# Designing a minibinder against a Bacillus DUF4158 protein

Our target is a DUF4158 domain-containing protein from the Bacillus cereus group, and the sequence may cover just one of its domains.

Target sequence: MVSMQETAYPRLKSCPNYKELEKLFSPTSSEISWVKQKARNPFSQLGLLTMLKTFQCLNYFLPIRDTSSVIIEHIARKAKLDSPDQAEWDSYHRSGTGIRQIAMIREYRQAKIFNNQTHQIM

The site combines loops, one near the N-terminus and another around Tyr60 and Phe61, with a helical stretch that includes Ile99, Ile102 and Arg106. Our 87-residue binder faces it with four strands and a loop.

Starting binder: QLEEFRKIYYDIIKKVRSKEFLDEIESNGGFLEIDIDDLNNSDKKIKVIAQIFEKDGKYIIIIQLYLLDKDDDILEDLQSIIRIPIQ

Computed backbone of the complex, before any changes:
């Protein structure tokens, strides 16, 4: 019998298999269009798209620096975006872009929910 | 400013178990974003992002603090994941 005091929280696998990548982390055409509308350059688009897909899986925002490269590379391949090099990732992580993108994803989810009972507080 | 940043972080980590802090996060839909602007060095600010969700009779709290310059570039950051039984 498993423990009744399970304290685990949702986490991403460090190496999801091909089936899990396809099922959980393949962006839709509308999601790809949305990130291209909201972010100016390919690596900011990849950052935004990655956080969207991982948030859909986790229900909380995981920083990209804590996201497996296997997942990021899968998303980049599906969206036909170049993967940033380490210097480009370091620049993204030092900027406040990821913080602003969290707000964009919260707003995006609210637009998809036809419900006036939900309020975003920033 | 780095010392002040870490002091604020530890103060927040002490507070996350309080009913007041948990109620505030829950009243904001499990997501709280706060700017702290009154640092001794006025060209920097602290952003706090707190996320909470409930699982298996426990709160899972993710606390992220960022020390930002005037251009919102991140100078330093700290993160904690905290598990609190619901009593």
């Amino acid at each position: 019998m498993v423990s009744m005091q399970e304290t685990a929280y949702p986490r991403l696998k460090s190496c999801p298999n091909y089936k899990e990548l396809e099922k959980l982390f393949s962006p839709t055409s509308s999601e790809i269009s949305w990130v291209k509308q909201k972010a100016r350059n390919p690596f900011s688009q990849l950052g935004l798209l990655t956080m969207l897909k991982t948030f859909q899986c986790l229900n909380y925002f995981l920083p990209i620096r804590d996201t497996s490269s296997v997942i990021i590379e899968h998303i980049a391949r599906k969206a036909k975006l170049d993967s940033p090099d380490q210097a480009e990732w370091d620049s993204y992580h030092r900027s406040g872009t990821g913080i602003r993108q969290i707000a964009m994803i919260r707003e995006y989810r609210q637009a998809k929910i036809f419900n006036n009972q939900t309020h975003q507080i920033m | 400013q780095l010392e002040e940043f870490r002091k604020i972080y530890y103060d927040i980590i002490k507070k996350v178990r309080s009913k007041e802090f948990l109620d505030e996060i829950e009243s904001n839909g499990g997501f709280l974003e706060i700017d702290i602007d009154d640092l001794n060095n006025s060209d920097k600010k602290i952003k706090v992002i707190a996320q909470i969700f409930e699982k298996d009779g426990k709160y899972i709290i993710i606390i992220q603090l960022y020390l930002l310059d005037k251009d919102d570039d991140i100078l330093e950051d700290l993160q904690s994941i905290i598990r609190i039984p619901i009593q």

All structures and outcomes here are model predictions, untested by experiment. Each trial makes substitutions in the baseline, the best binder so far, and is compared with it.

## F31E+D77E

We begin with binder Phe31, on strand 1, which rests against target Phe61, Ile102 and Arg106, and binder Asp77, on strand 4, which forms a salt bridge with target Arg65. Both become glutamate, and predicted binding is weaker, with no reliable placement of the binder. A charge in a largely hydrophobic patch is a plausible cause, but we cannot separate the two substitutions.

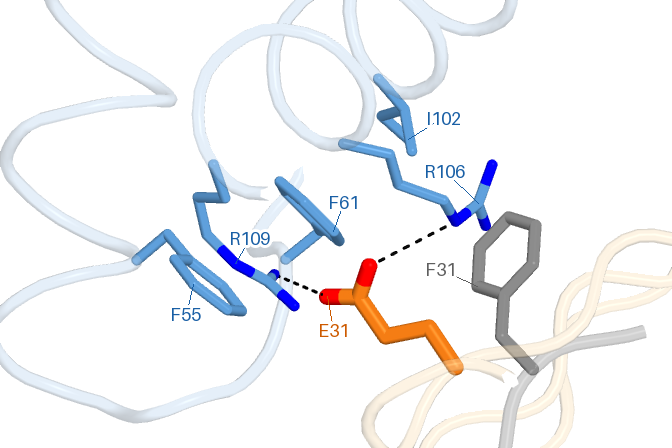
F31E near target Phe61, Ile102 and Arg106, with the old side chain gray, the new one orange and target residues blue. In every panel, a dashed line is a polar contact in that particular model; the text counts only contacts that most of the models share.

## K47R

On strand 2, binder Lys47 leans on target Ile99. With arginine there, computed binding goes down. The model finds no convincing pose, so the contacts cannot tell us why keeping the charge is insufficient.

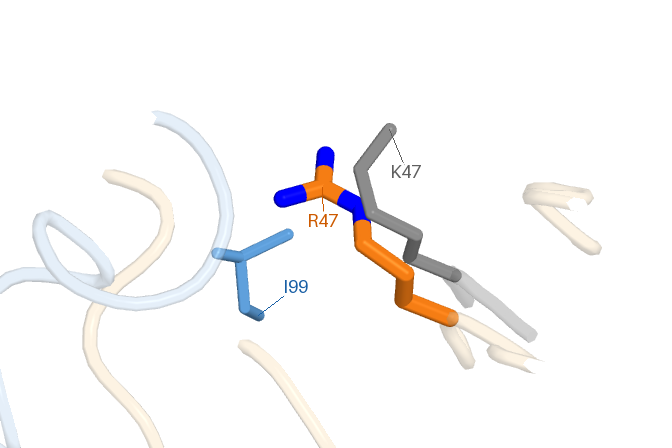
K47R beside target Ile99.

## I74W

Binder Ile74, in the loop, makes a backbone hydrogen bond with target Arg94 and nestles against Arg94, Ser95 and Ile99. The tryptophan variant ranks lower, and its pose is uncertain. The large ring may not fit where the two backbones meet.

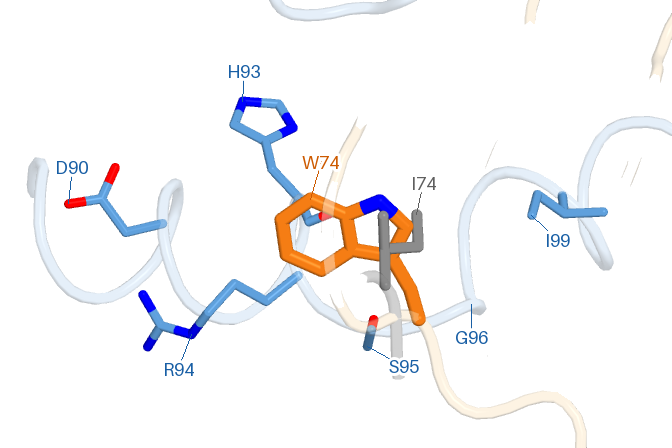
I74W overlaid on the earlier pose, near target Arg94, Ser95 and Ile99.

## D72E

Nearby, binder Asp72 hydrogen-bonds to target Gly96, backbone to backbone. Lengthening it to glutamate leaves predicted affinity about the same. The bond survives and a salt bridge to target Arg100 appears, perhaps too exposed to water to add much. We keep the baseline.

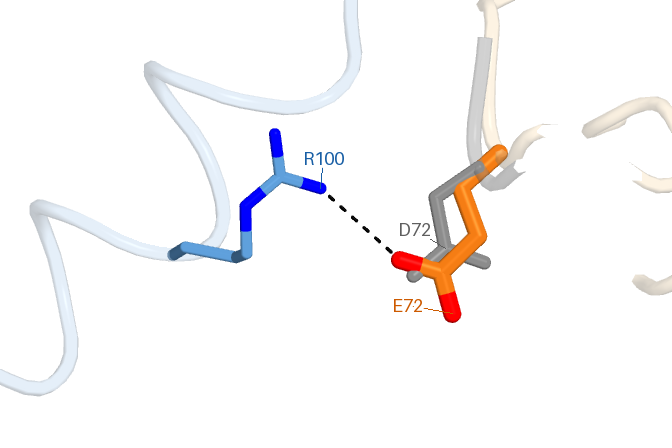
D72E with target Arg100.

## I74L+Q79I

Now binder Ile74, beside target Arg94, Ser95 and Ile99, becomes leucine, while Gln79 on strand 4, which grazes target Pro63, becomes isoleucine. Predicted affinity is lower, and no dependable pose emerges. Leucine's different branching could disturb the loop's fit, though either substitution may be responsible.

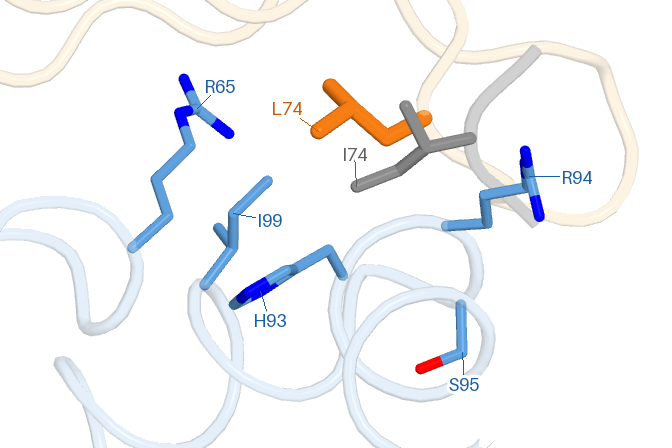
I74L near target Arg94, Ser95 and Ile99.

## F53L+I74P

Binder Phe53, on strand 2, covers target Tyr9, Pro10 and Tyr60. It becomes leucine, and Ile74, the backbone partner of target Arg94, becomes proline. Computed binding goes down and the placement is unresolved. Proline lacks an amide hydrogen and restricts the backbone, making it a suspect, although this pair does not isolate it.

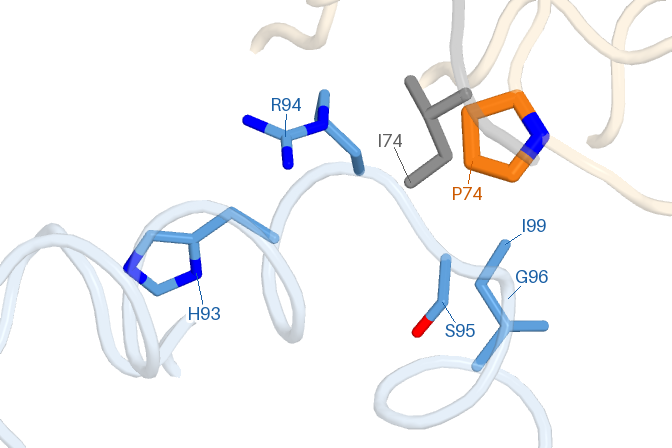
I74P near target Arg94, Ser95 and Ile99.

## R83W

On strand 4, binder Arg83 touches target Tyr9 and sits near the like charge of target Arg11. With tryptophan, the design ranks about level, so the baseline stays. The pose shifts: the ring meets target Thr7 and Ala8, and binder Phe53 reaches target Asn59. Any relief from repulsion may be offset by the rearrangement.

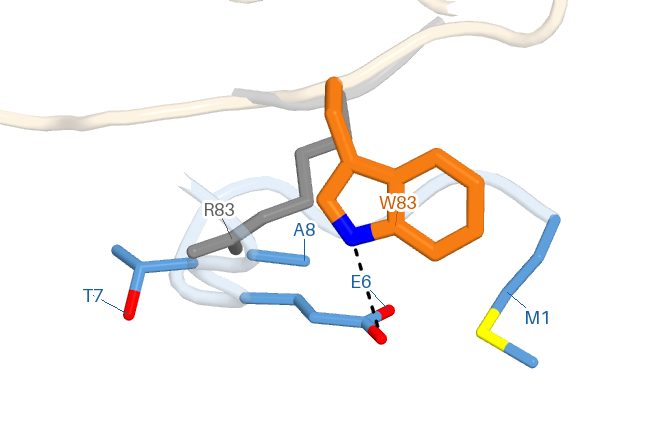
R83W near target Thr7 and Ala8, with the old binder overlaid on the new pose.

## E33D

Binder Glu33, on strand 1, only brushes target Ile99. Shortening it to aspartate leaves computed binding essentially unchanged, and we do not keep it. Asp33 has no persistent partner, suggesting that the original contact matters little.

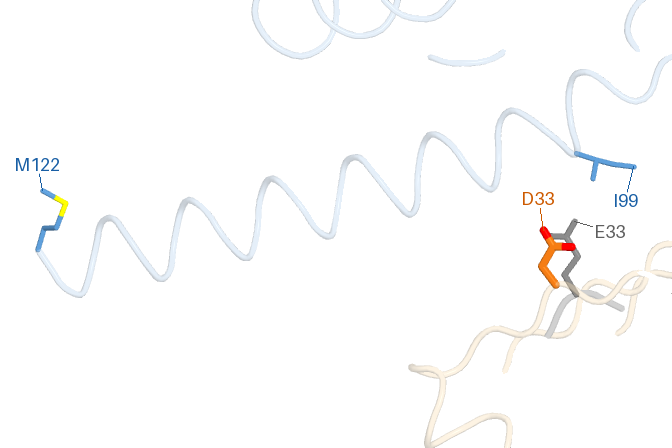
E33D with target Ile99 and Met122.

## E33M+Q51E+D73E

Binder Gln51, on strand 2, lies against target Tyr60 and Phe61 and hydrogen-bonds to the Phe61 backbone. It changes along with two marginal contacts: binder Glu33 near target Ile99, and binder Asp73 near target residues 94 to 96. Predicted binding is weaker, without a trustworthy pose. Glutamate cannot donate a hydrogen bond as glutamine does, which offers one explanation among three substitutions.

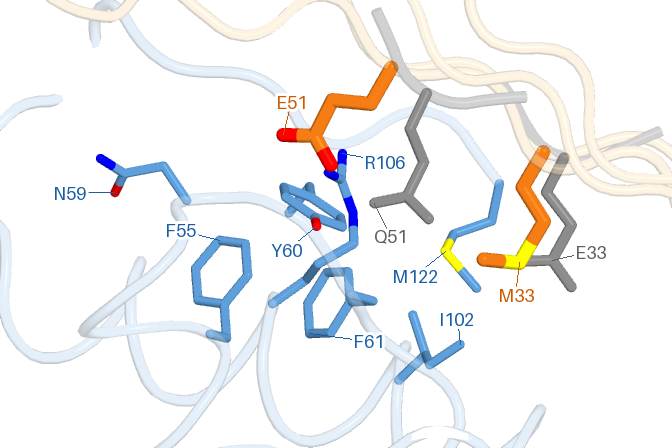
Q51E and E33M overlaid on the earlier pose, near target Tyr60, Phe61 and Met122.

## F53L+D73N+Q79H

Here we change binder Phe53, over target Tyr9, Pro10 and Tyr60, together with Asp73 and Gln79, which skim the target's Arg94 region and Pro63 respectively. Predicted affinity is higher, and this becomes the baseline.

Leu53 contacts target Pro10, Asn59 and Tyr60. Asn73 stays marginal, and His79 lightly touches target Val2, Met4 and Asp66. Leucine may fit this junction of loops better, but the credit belongs to the set. Its presence here also strengthens our suspicion of proline in the earlier pair.

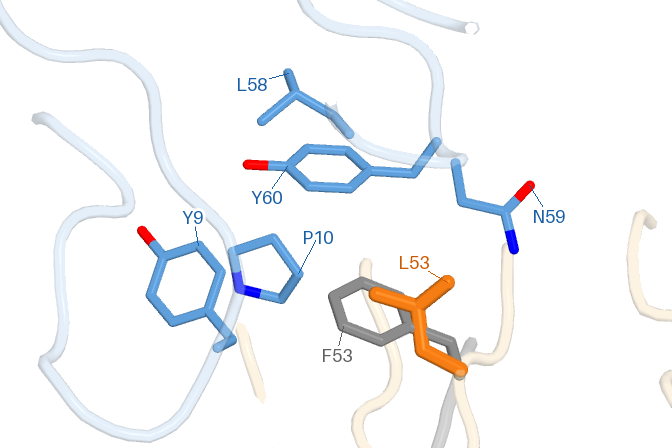
F53L among target Tyr9, Pro10, Asn59 and Tyr60.

## K47L

We return to binder Lys47, against target Ile99, this time with leucine. Computed binding goes down. Leucine still touches Ile99, so the contacts offer no explanation. Since arginine also ranks lower, lysine's particular combination of slim chain and charge may matter.

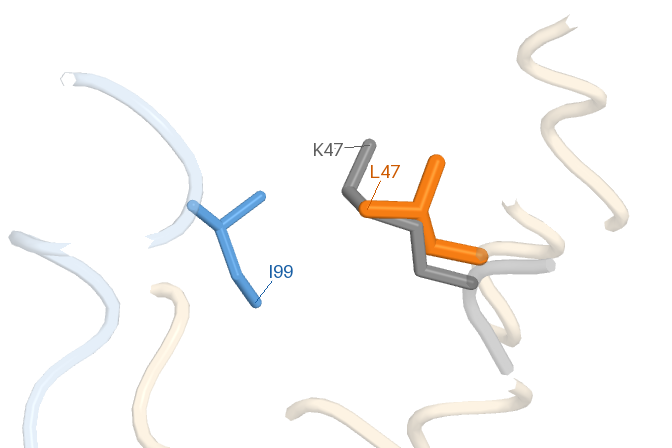
K47L beside target Ile99.

## I62T+S80Q

Binder Ile62, on strand 3, sits against target Tyr60, while Ser80, on strand 4, has no lasting target contact. The double variant ranks lower. Thr62 still meets Tyr60, and Gln80 finds no partner. Elsewhere, binder Gln64 gains a hydrogen bond to the target's Phe61 backbone, and binder His79 and Ile81 reach target Pro63 and Tyr60 respectively. Those additions may not repay the loss of hydrophobic surface at position 62, though neither substitution is tried alone.

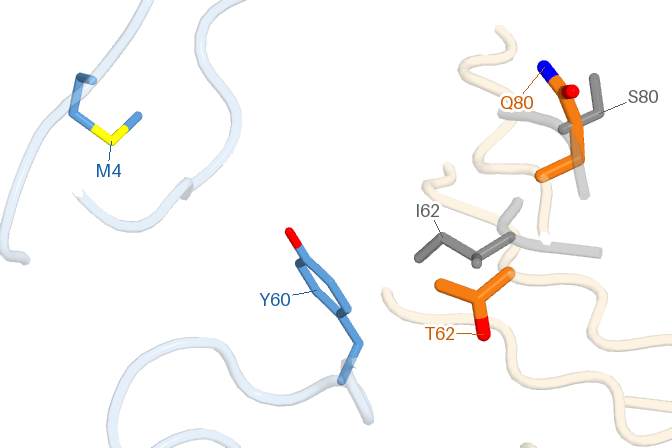
I62T and S80Q with target Met4 and Tyr60.

## N73D

Binder Asn73 makes glancing contact with target Arg94 and Ser95. Restoring aspartate makes little difference to predicted binding, and asparagine stays. Asp73 is similarly peripheral, also brushing target Gly96. The earlier gain therefore probably comes from F53L, Q79H or both.

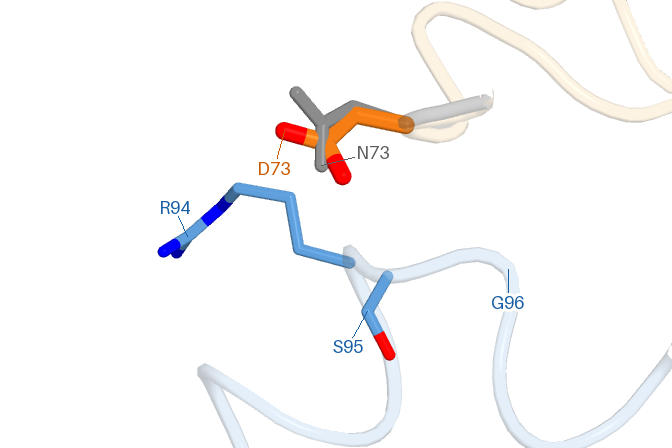
N73D near target Arg94, Ser95 and Gly96, with the old binder overlaid on the new pose.

## Q51I+I74L+D77M

These binder positions hold the hydrogen bond to target Phe61, the backbone bond to target Arg94 and the salt bridge to target Arg65, respectively. Predicted binding is far weaker, and the model cannot settle on a pose. Isoleucine and methionine cannot supply the polar interactions of Gln51 and Asp77, a likely cost, although I74L may contribute too.

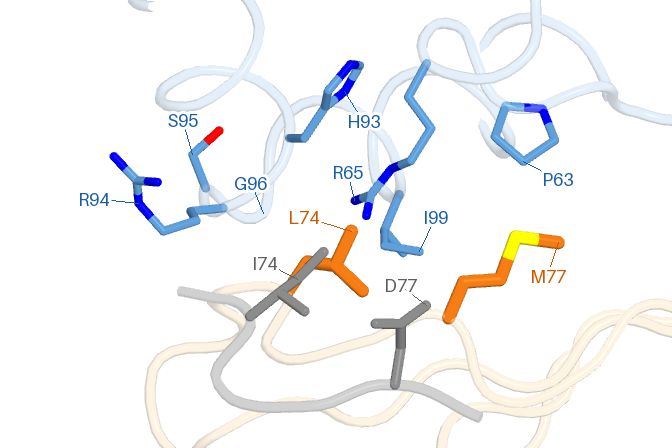
I74L and D77M near target Arg65, Arg94 and Ile99.

## K55E

Binder Lys55, on strand 2, starts out against target Pro10 but in the current baseline only grazes target Ala8. We reverse its charge, and computed binding goes up sharply, giving us a new baseline.

Glu55 forms a salt bridge with target Arg11, and the pose shifts. Binder Leu53 trades target Asn59 for Arg11, while binder Ile62 gains target Pro10 and binder Ile81 gains target Thr7. The likely reason is that an acid complements Arg11 and helps seat the target's N-terminal loop on the strands.

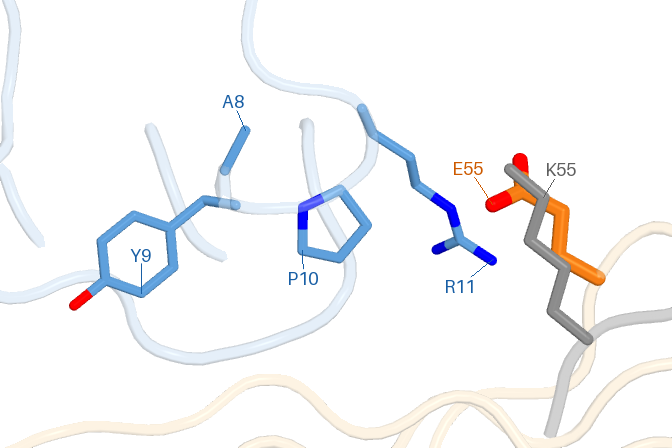
K55E near target Ala8, Tyr9, Pro10 and Arg11.

## Y66D

On strand 3, binder Tyr66 lies against target Ile99. With aspartate, predicted affinity is far lower. The binder adopts a different pose, and Asp66 has no stable target contact. A short, charged side chain presumably cannot replace the ring's cover over that hydrophobic residue.

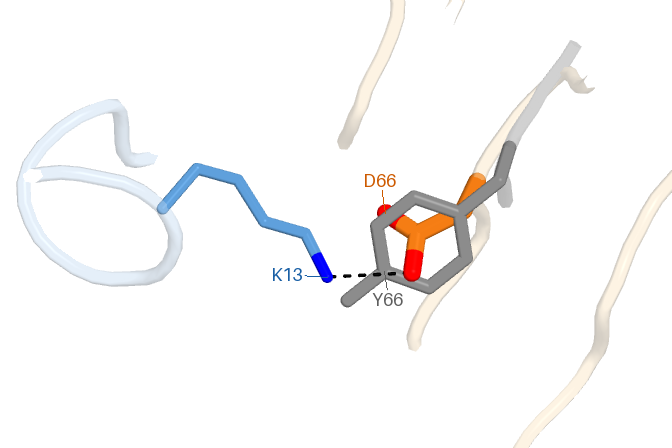
Y66D with target Lys13, with the old binder overlaid on the new pose.

## Q64N+D72E

Binder Gln64, on strand 3, contacts target Pro63, and binder Asp72 now just skims target Arg94, Ser95, Gly96 and Arg100. We shorten the first and lengthen the second. Predicted binding is stronger, and both are carried forward.

Asn64 hydrogen-bonds to target Tyr9, and Glu72 pairs with target Arg100. Binder Ile62 also reaches Tyr9, binder His79 bonds to the target's Thr7 backbone, and binder Leu53 regains target Asn59. Given that D72E alone was neutral earlier, the shorter amide at 64 looks the likelier contributor.

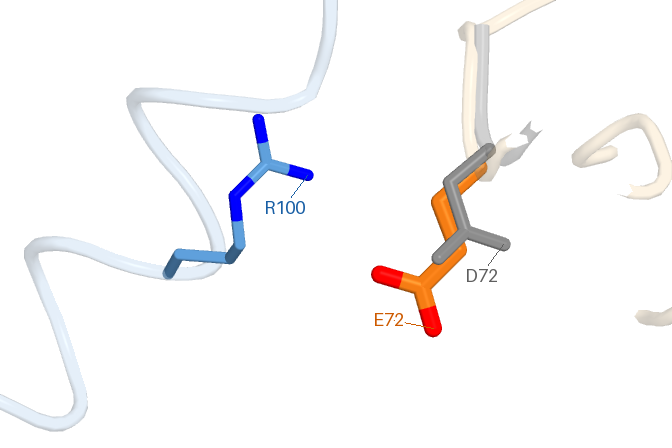
D72E in this variant, with target Arg100.

## V16A+D69N+I74V

Binder Val16, in helix 1, and Asp69, in a loop, make no sustained target contact. Ile74 bonds to the target's Arg94 backbone and touches Gly96 and Ile99. With all three changed, predicted affinity is about the same, and the baseline stands.

Ala16 and Asn69 remain without partners, while Val74 keeps the backbone bond and rests on Arg94. Binder Leu53 loses target Asn59, and the salt bridges from binder Glu72 and Arg83 to target Arg100 and Glu6 disappear. Valine may be tolerated because it branches like isoleucine.

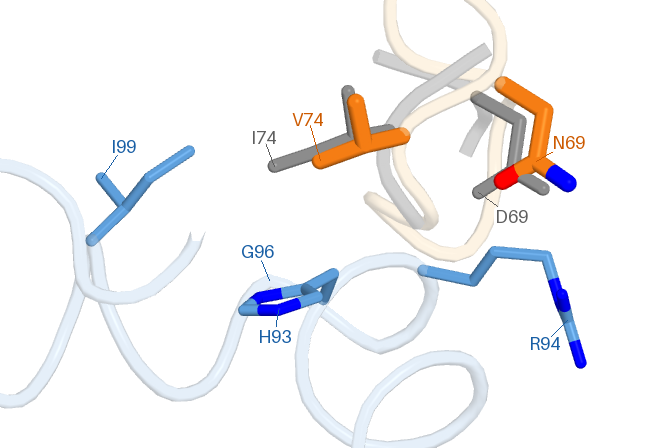
I74V and D69N with target His93, Arg94, Gly96 and Ile99.

## E72D

Binder Glu72 forms a salt bridge with target Arg100. Going back to aspartate leaves computed binding about level, and we retain glutamate. Asp72 makes a backbone bond with target Gly96 instead. The bridge appears dispensable, which again points to Q64N for the pair's gain.

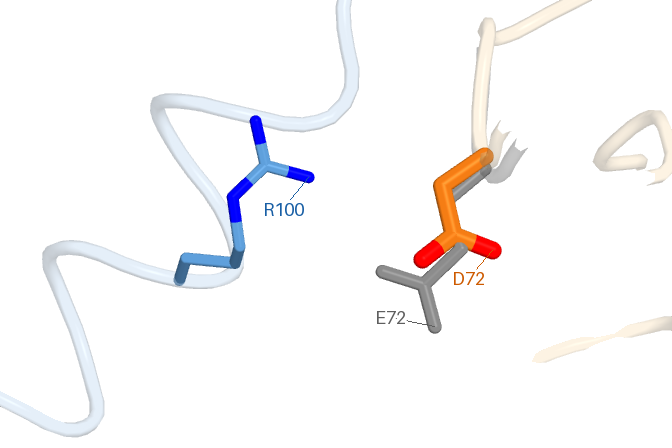
E72D with target Arg100.

## What the predictions favor

The best design carries F53L+K55E+Q64N+D72E+D73N+Q79H. Its predicted binding is far stronger than the starting binder's, and its interface is modelled with confidence.

Final binder: QLEEFRKIYYDIIKKVRSKEFLDEIESNGGFLEIDIDDLNNSDKKIKVIAQILEEDGKYIIIINLYLLDKDENILEDLHSIIRIPIQ

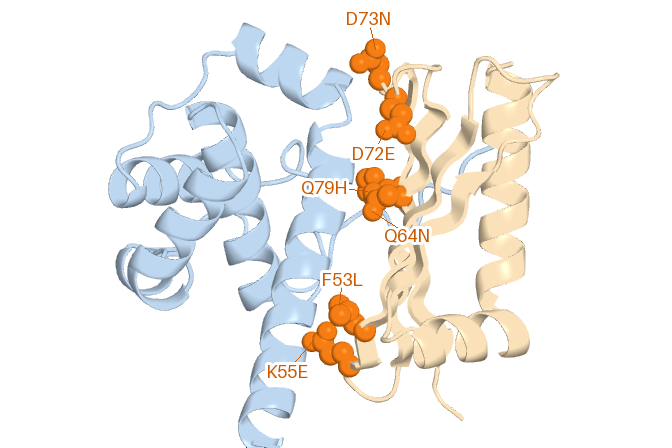
The final complex, with the target pale blue, the binder pale orange and side chains that differ from the start as orange spheres.

At the target's N-terminal loop, the predictions most clearly favor an acid at binder position 55, facing Arg11. Beside it, hydrophobic binder residues Leu53, Ile60, Ile62 and Ile81 together cover target Tyr9, Pro10 and Tyr60. A short amide at binder position 64 bonds to Tyr9, while binder His79, Ile81 and Arg83 hold target Glu6 and Thr7.

Across the rest of the site, they favor keeping binder Tyr66 and Lys47 against target Ile99, and isoleucine or valine at 74 with its backbone bond to target Arg94. Binder Phe31 and Gln51 at target Phe61, and binder Asp77 at target Arg65, also seem worth preserving, though they change only in combinations. Binder positions 33, 72 and 73 tolerate conservative swaps.

The predictions argue against lysine at binder position 55, aspartate at 66, arginine or leucine at 47, and tryptophan, or probably proline or leucine, at 74. They also caution against adding charge or polarity where the binder covers the target's hydrophobic side chains.